# A nanobody and the leucine loop of a Gfo/Idh/MocA protein

A leucine sits in a loop just past the end of a helix, with acidic side chains close by on either side. This patch belongs to a Gfo/Idh/MocA family protein from the Terrabacteria group, of which the target sequence may be a single domain. The binder was a nanobody of 122 residues.

Target sequence: MKYALIGCGRIAVNHIKAVVENNIDMVAACDIKLEKIDQLVEKTKYNKDFKKYSDYKKMIDENLDLDFVSIATESGIHAEIALYCIENGINVIIEKPMAMSMEDANKIINLSKEKM

Starting nanobody: QVQLQESGGGLVQAGGSLRLSCAASGTGFRILRRGWYRQAPGKEREFVATIRSSGRTAYADSVKGRFTISRDNAKNTVYLQMNSLKPEDTAVYYCAVKVIDLEVPFVAQAYWGQGTQVTVSS

This is the structural model for those sequences.
């Protein structure tokens, strides 16, 4: 089972803890500021190799066999990221809020039904 | 289940061209996206190109402008046109597909071909 993390800010520490505790194969991580990925590795002492990306679409495009991602961004782009993942057959783990508007929420629901 | 058949590999001189094909067969699934990956001896498998059901494509930086991914949906086949080949393109090339099983539509899975050898001599 292959996993990736999108968003490497302060919330991401908890996602890395879960990755380590469950022996999850994290193959990639993404943040628009690459230094945030390095800071997360330093803070959590994460010691396994993975690919670093600044563009989540490129990360998803290059890793066809991703099974699931978690979204730990602090911005309101969770719905956009989730829609892209679902379009590419990737299960998404989102802490709340799931979507920033009713329009985005309806898009996610409709795409999930269509893709699943 | 999905079965993948790759073809088109071989030995070619630097600057030459090859066209890889990957035909997908089987029933009970819908293909979400297709891609090509490669693995040189002693290296990790790396991304080469992908094409989605929408027709949208993406390429690794190392092959942009030289390689073109395309598809024939009627034949369930994806192609990789490789031009201006370099010795560093030498690798086993793998076709991969991401599918949804029509009986278990909430689970998407990746399937991999057996690989086809591409060798580019200097």

Nothing was tested at the bench: every structure and every effect on binding is a model's prediction. Residues are numbered sequentially along each chain, without an antibody numbering scheme.

The leucine was the target's L64, and the binder's R33, Y37, A96 and K98 gathered around it. R33, Y37 and K98 also hydrogen-bonded to the nearby target backbone, while the binder's R52 formed a salt bridge with the target's D61. A script chose the mutations, applying each step to the best design so far. Every mutation named is in the binder.

## The helix end and the leucine loop

The first step, A58->R, brought a large predicted loss of affinity. This CDR2 alanine had rested against the target's D61, and with arginine there the model could no longer place the binder with confidence. A positive charge beside an aspartate looks attractive, but the long side chain may have crowded a spot already close to the target, with the binder's R52 engaging the same acid.

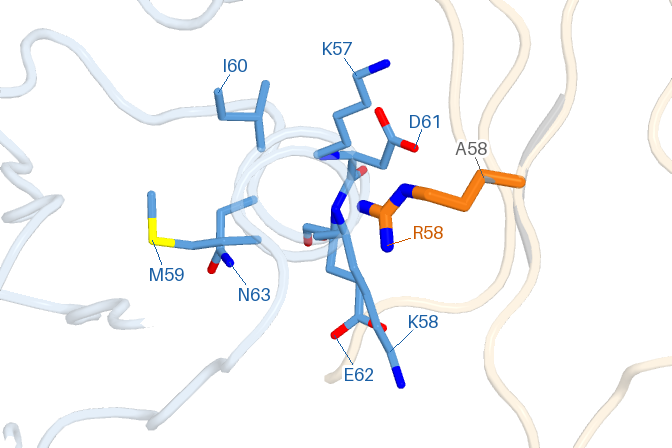
A58->R laid onto the earlier design's pose near the target's K58, D61 and E62, with the old side chain gray, the new one orange and target residues blue. Only one of the repeated predictions is pictured each time, with dashes for its possible hydrogen bonds; the text follows the consensus of the predictions, so the two can differ.

After L32->P + R33->H + V97->S + F106->P, the interface was predicted to be far less stable. No reliable pose emerged. The binder's L32, V97 and F106 had only grazed the target, but R33 had hydrogen-bonded to the backbone of the target's I60 and D61 and to N88, while lying against L64. Histidine lacks that reach, which makes it a suspect, although the new prolines could also have distorted their loops.

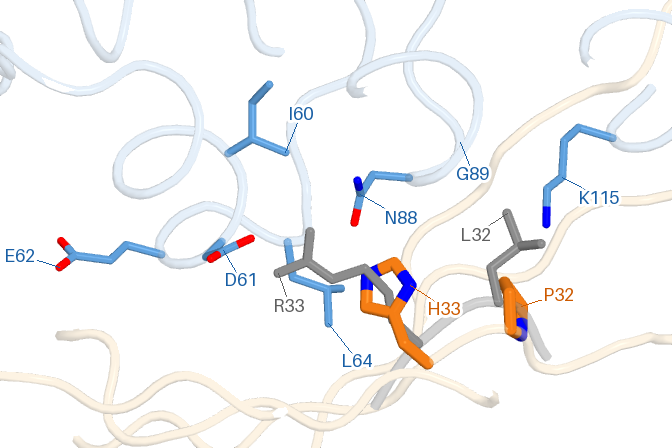
R33->H and L32->P laid onto the earlier pose, with the target's I60, D61, L64, N88 and G89.

Given A96->Y, the binder was expected to bind much worse. The alanine's methyl group, at the base of CDR3, had sat against the target's L64, and the variant had no dependable pose. An aromatic ring probably asked for more room than the existing fit around the leucine offered.

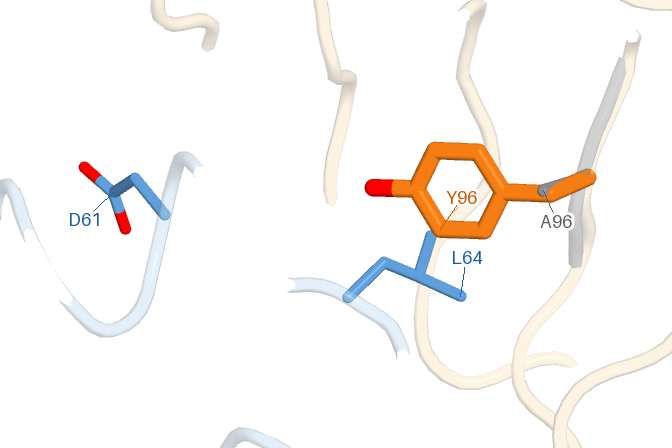
A96->Y laid onto the earlier pose beside the target's L64 and D61.

## The middle of CDR3

With D101->G in place, the binder's predicted hold stayed about the same. Neither the aspartate nor the glycine made lasting contact with the target, so losing the charge had little visible consequence. The mutation was not kept at this step.

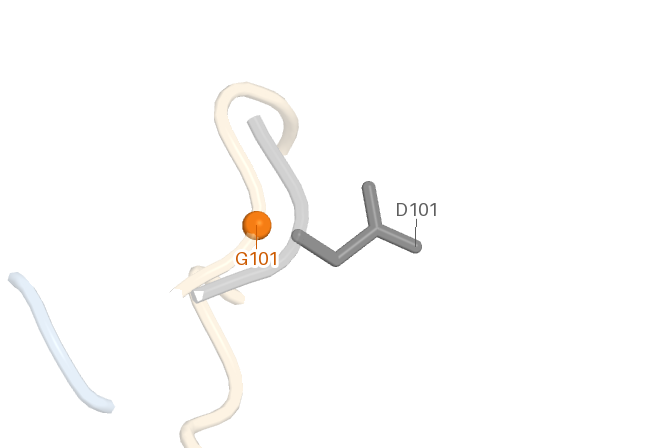
D101->G, with no target residue close enough to be drawn.

Relative to the best design so far, P105->D + Q109->S made a roughly equivalent binder in the prediction. Both positions stayed out of steady contact before and after, which may explain why a new charge and a shorter polar side chain mattered so little. The starting design remained the best so far.

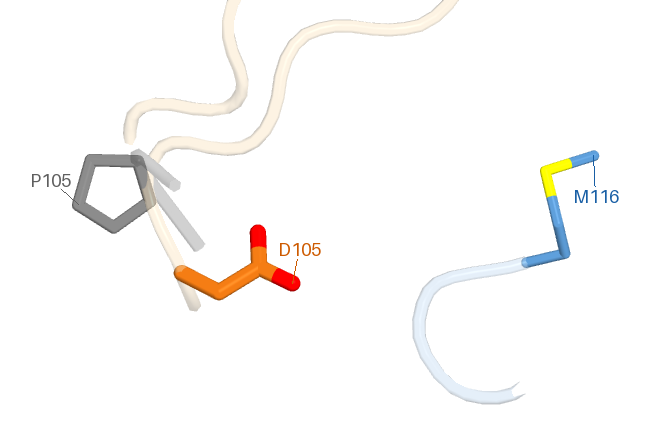
P105->D near the target's M116.

## Between the target's L64 and N88

R33->Y + R52->Y produced a steep drop in predicted affinity. Besides R33's backbone bonds, the pair put at stake R52's salt bridge to the target's D61 and its hydrogen bonds to Y84 and N88. The variant could not be docked convincingly. Tyrosine has a single hydroxyl and normally no charge, so it probably could not stand in for arginine's branched, positive tip, though the blame cannot be divided between the positions.

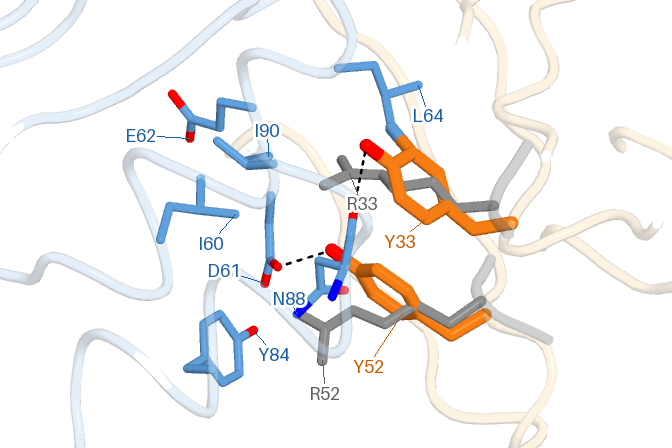
R33->Y and R52->Y among the target's D61, L64, Y84 and N88.

The modelled interface after A96->N was much less stable. Alanine's contact with the target's L64 again gave way to an uncertain pose. Asparagine is far smaller than tyrosine, but it still adds bulk and brings a polar amide to a greasy side chain. Together, the two substitutions suggested that this position suited something very small and nonpolar.

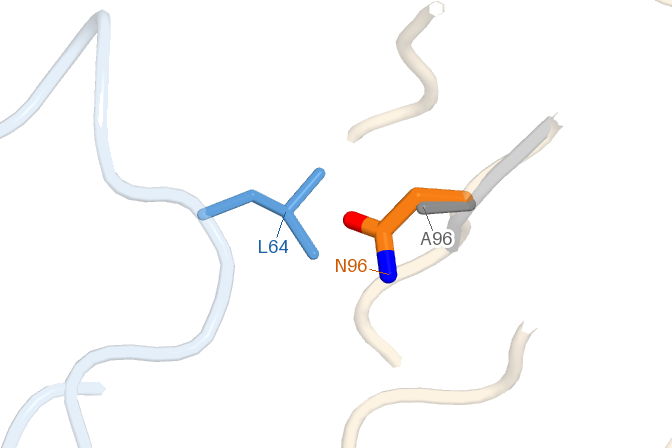
A96->N laid onto the earlier pose next to the target's L64.

With L32->F + G35->R + K98->L + A110->G, the binder was predicted to bind far more weakly. The model settled on no trustworthy arrangement. The binder's K98 had lain along the target's L64 and hydrogen-bonded to the backbone of L64 and L66, bonds that a leucine side chain cannot make. Meanwhile, position 35 gained a large side chain close to L64, and position 110 lost the methyl that had met the target's D65. Any of these, or the ring at 32, could have contributed.

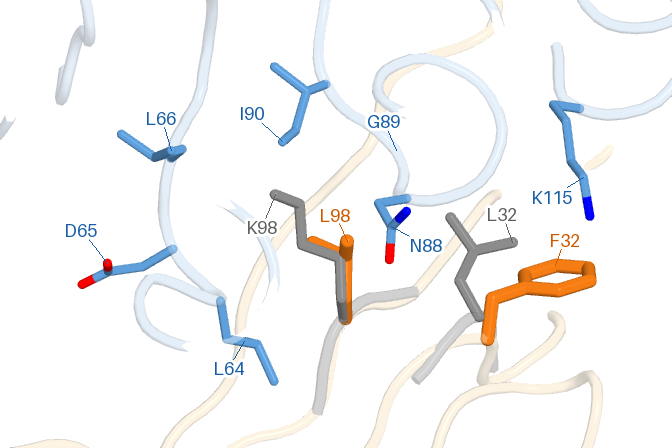
K98->L and L32->F laid onto the earlier pose, with the target's L64, D65, L66, N88 and G89.

Once R33->K + R34->N + K98->Y + I100->L were present, the predicted hold loosened sharply. The pose was again unresolved. The binder's R34 had only brushed the target's L64 and I100 had no regular partner, so suspicion fell on positions 33 and 98. Lysine keeps arginine's charge but not its broad spread of hydrogen-bond donors, and tyrosine is a stiff substitute for a flexible amine. Neither change was tested alone.

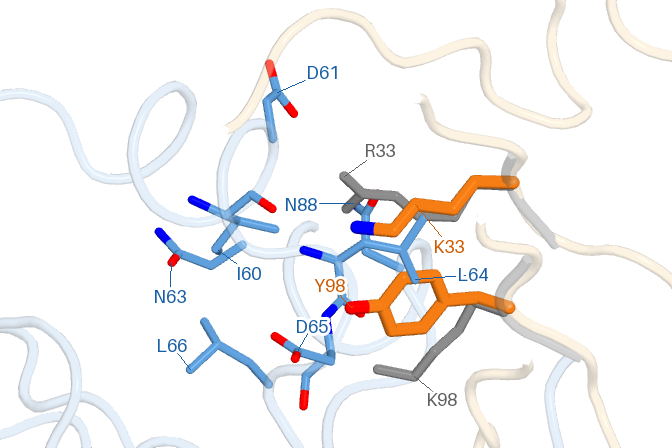
R33->K and K98->Y laid onto the earlier pose, with the target's I60, D61, L64, L66 and N88.

## The target's C-terminal end and the neighboring surface

Compared with the best design so far, S53->D + V107->T made a better predicted binder. Position 53 had no steady contact as either residue. T107 lightly touched the target's M116, which valine had not, and the binder's F47 lost its contact with the target's D61. These small shifts do not explain the gain or show which mutation caused it. Both were carried forward.

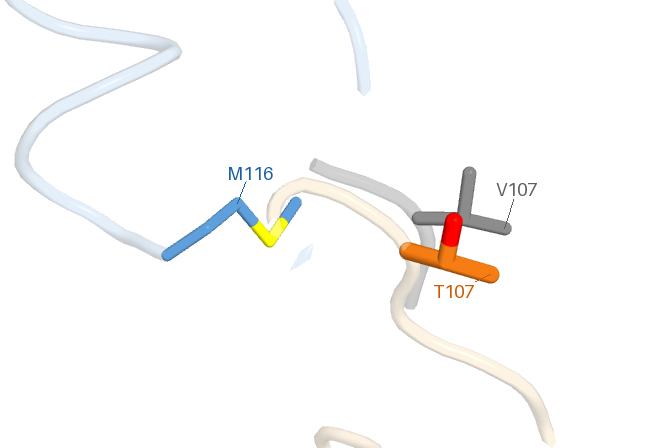
V107->T beside the target's M116.

F106->Y left predicted affinity essentially level. In the updated design, the binder's F106 lay against the target's S112, K113 and M116, whereas tyrosine only skimmed N91 and M116. Giving up that packing at no clear cost suggested that it carried little of the interface. Phenylalanine stayed.

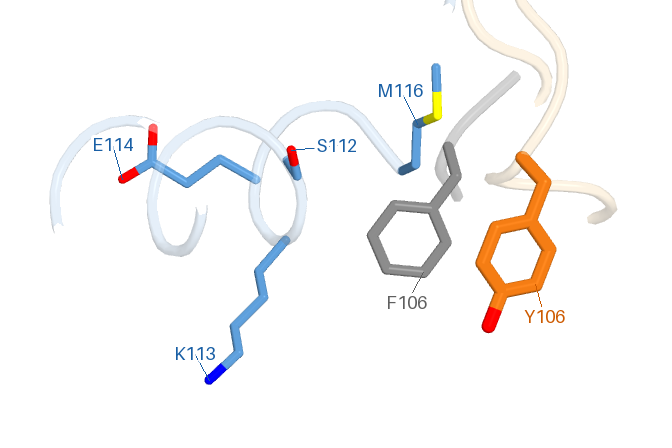
F106->Y near the target's S112, K113 and M116.

After R33->S + P105->G + F106->G + A108->I, the computed interface was far less stable. No credible pose remained. Serine is much too short to reproduce R33's reach to the backbone of the target's I60 and D61. The glycines also removed contacts near the target's M116 and may have made CDR3 floppier, while isoleucine added bulk where A108 had met the target's G89. Several causes were therefore possible.

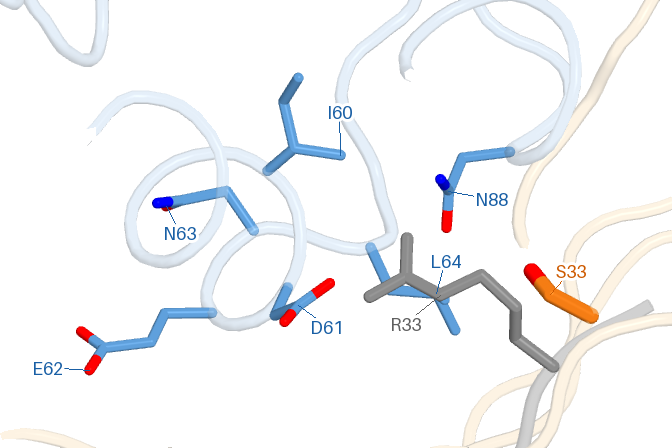
R33->S with the target's I60, D61, L64 and N88.

## CDR2, CDR3 and the acidic side chains

Given R52->E + K98->Y, the binder was expected to bind much worse. Its placement became uncertain. Glutamate put a negative charge where R52 had paired with the target's D61, and tyrosine displaced a lysine that by now bonded to the backbone of the target's G89 as well as L64 and L66. Removing positive charges from this acidic site plausibly hurt, but their separate effects were unknown.

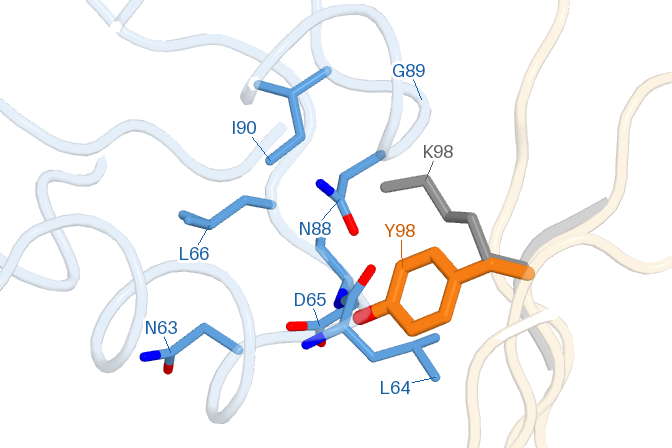
K98->Y laid onto the earlier pose near the target's L64, D65, L66 and G89.

With A58->P in place, the predicted hold tightened. Proline rested against the target's D61, as alanine had. Elsewhere, the binder's L32 gained contact with the target's N88, and R52 lost its hydrogen bond to Y84. Unlike the arginine tried here earlier, proline is compact, and it may have filled the space more snugly or stiffened the backbone. It joined the best design so far.

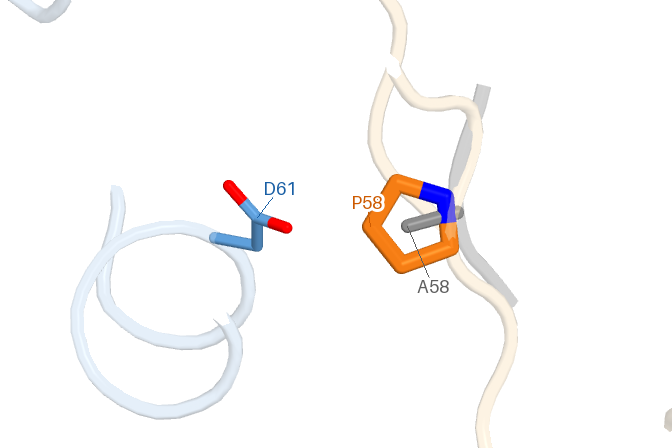
A58->P against the target's D61.

Against that design, R34->M + S54->N + I100->K + D101->G gave a stronger predicted binder. M34 brushed the target's L64 just as arginine had, N54 and G101 had no steady partners, and the binder's L32 lost its contact with the target's N88. K100 newly grazed the target's E114. Charge attraction may have helped, but so faint a contact does not account for the result. D101->G alone had been neutral in an earlier design, and none of the four can be singled out. All were kept.

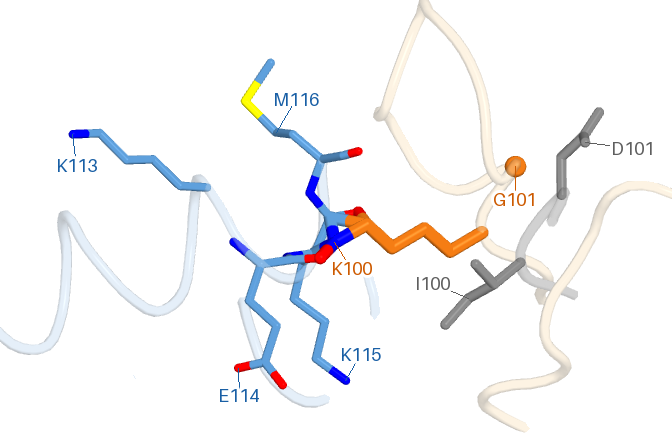
I100->K and D101->G near the target's K113, E114 and K115.

T50->A + R52->Y + A96->Y + F106->Y led to a large predicted loss of affinity. This variant did have a pose to inspect. The binder's R52 had by now shifted to a salt bridge and backbone hydrogen bond with the target's E87, and Y52 gave these up for hydrogen bonds to the target's D61 and N88. Y96 lay against the target's L64 and bonded to its backbone, A50 lost threonine's light touch on the target's D61, and position 106 remained out of steady contact.

Elsewhere, the binder's F47 and R56 gained packing contacts, and its own D61 paired with the target's K58. However, R33 lost its bond to the backbone of the target's D61, and A110 left the target's D65. A tyrosine could thus be modelled at 96, but perhaps only by disturbing the surrounding fit. The new contacts apparently did not repay the lost ones, and the variant was dropped.

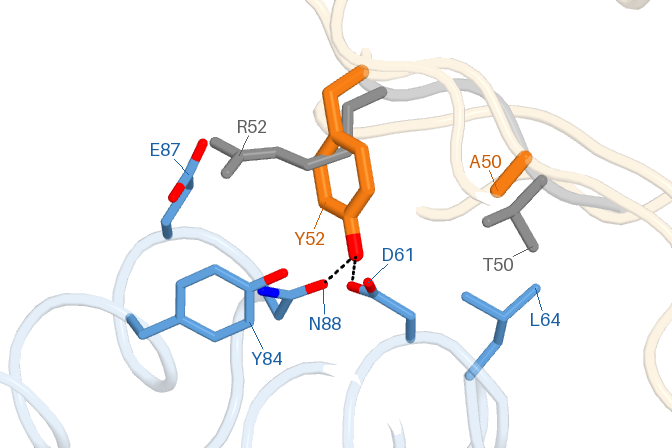
R52->Y and T50->A with the target's D61, L64, Y84, E87 and N88.

## The complete interface

The best design overall carried R34->M + S53->D + S54->N + A58->P + I100->K + D101->G + V107->T. It was predicted to bind far better than the start, with a confidently modelled interface.

Final nanobody: QVQLQESGGGLVQAGGSLRLSCAASGTGFRILRMGWYRQAPGKEREFVATIRDNGRTPYADSVKGRFTISRDNAKNTVYLQMNSLKPEDTAVYYCAVKVKGLEVPFTAQAYWGQGTQVTVSS

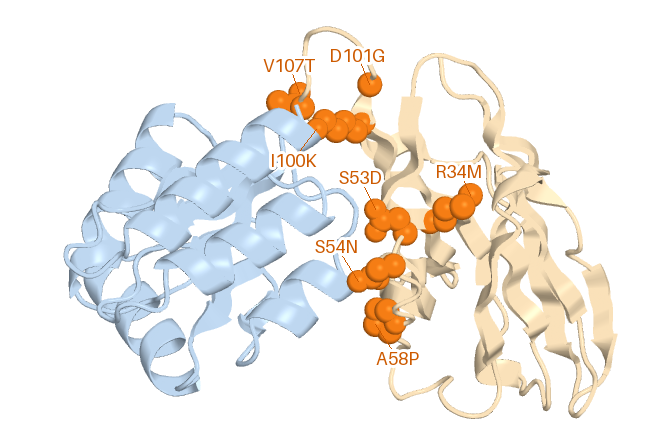
The whole final complex, with the target pale blue, the binder pale orange and side chains that differ from the start shown as orange spheres.

## What this target wants

The predictions favor a close fit around the target's L64, with hydrogen bonds to the surrounding backbone. The binder's R33 bonded to the backbone of the target's I60, D61 and N88, Y37 to that of E62 and L64, and K98 to that of L64, L66 and G89. All three also leaned on the leucine. Long, positive donors seem to suit 33 and 98: every variant replacing either fared far worse, though always alongside other mutations. Y37 was never varied.

The target's acids appear to favor arginines in CDR2. In the final model, the binder's R52 paired with the target's E87, and R56 with the target's D61 while also bonding to Y84. The binder's F47, A108, A110 and W112 completed the surface against the target's E62, G89 and D65.

The clearest preferences, from single mutations, were for compact, nonpolar side chains: alanine at binder position 96 and proline at 58. The predictions argue against added bulk or polarity at 96, arginine at 58, and giving up the positive residues at 33, 52 and 98. They leave more freedom at peripheral positions such as 53, 54, 100, 101 and 107, where changes accompanied predicted gains while the central contacts stayed largely intact.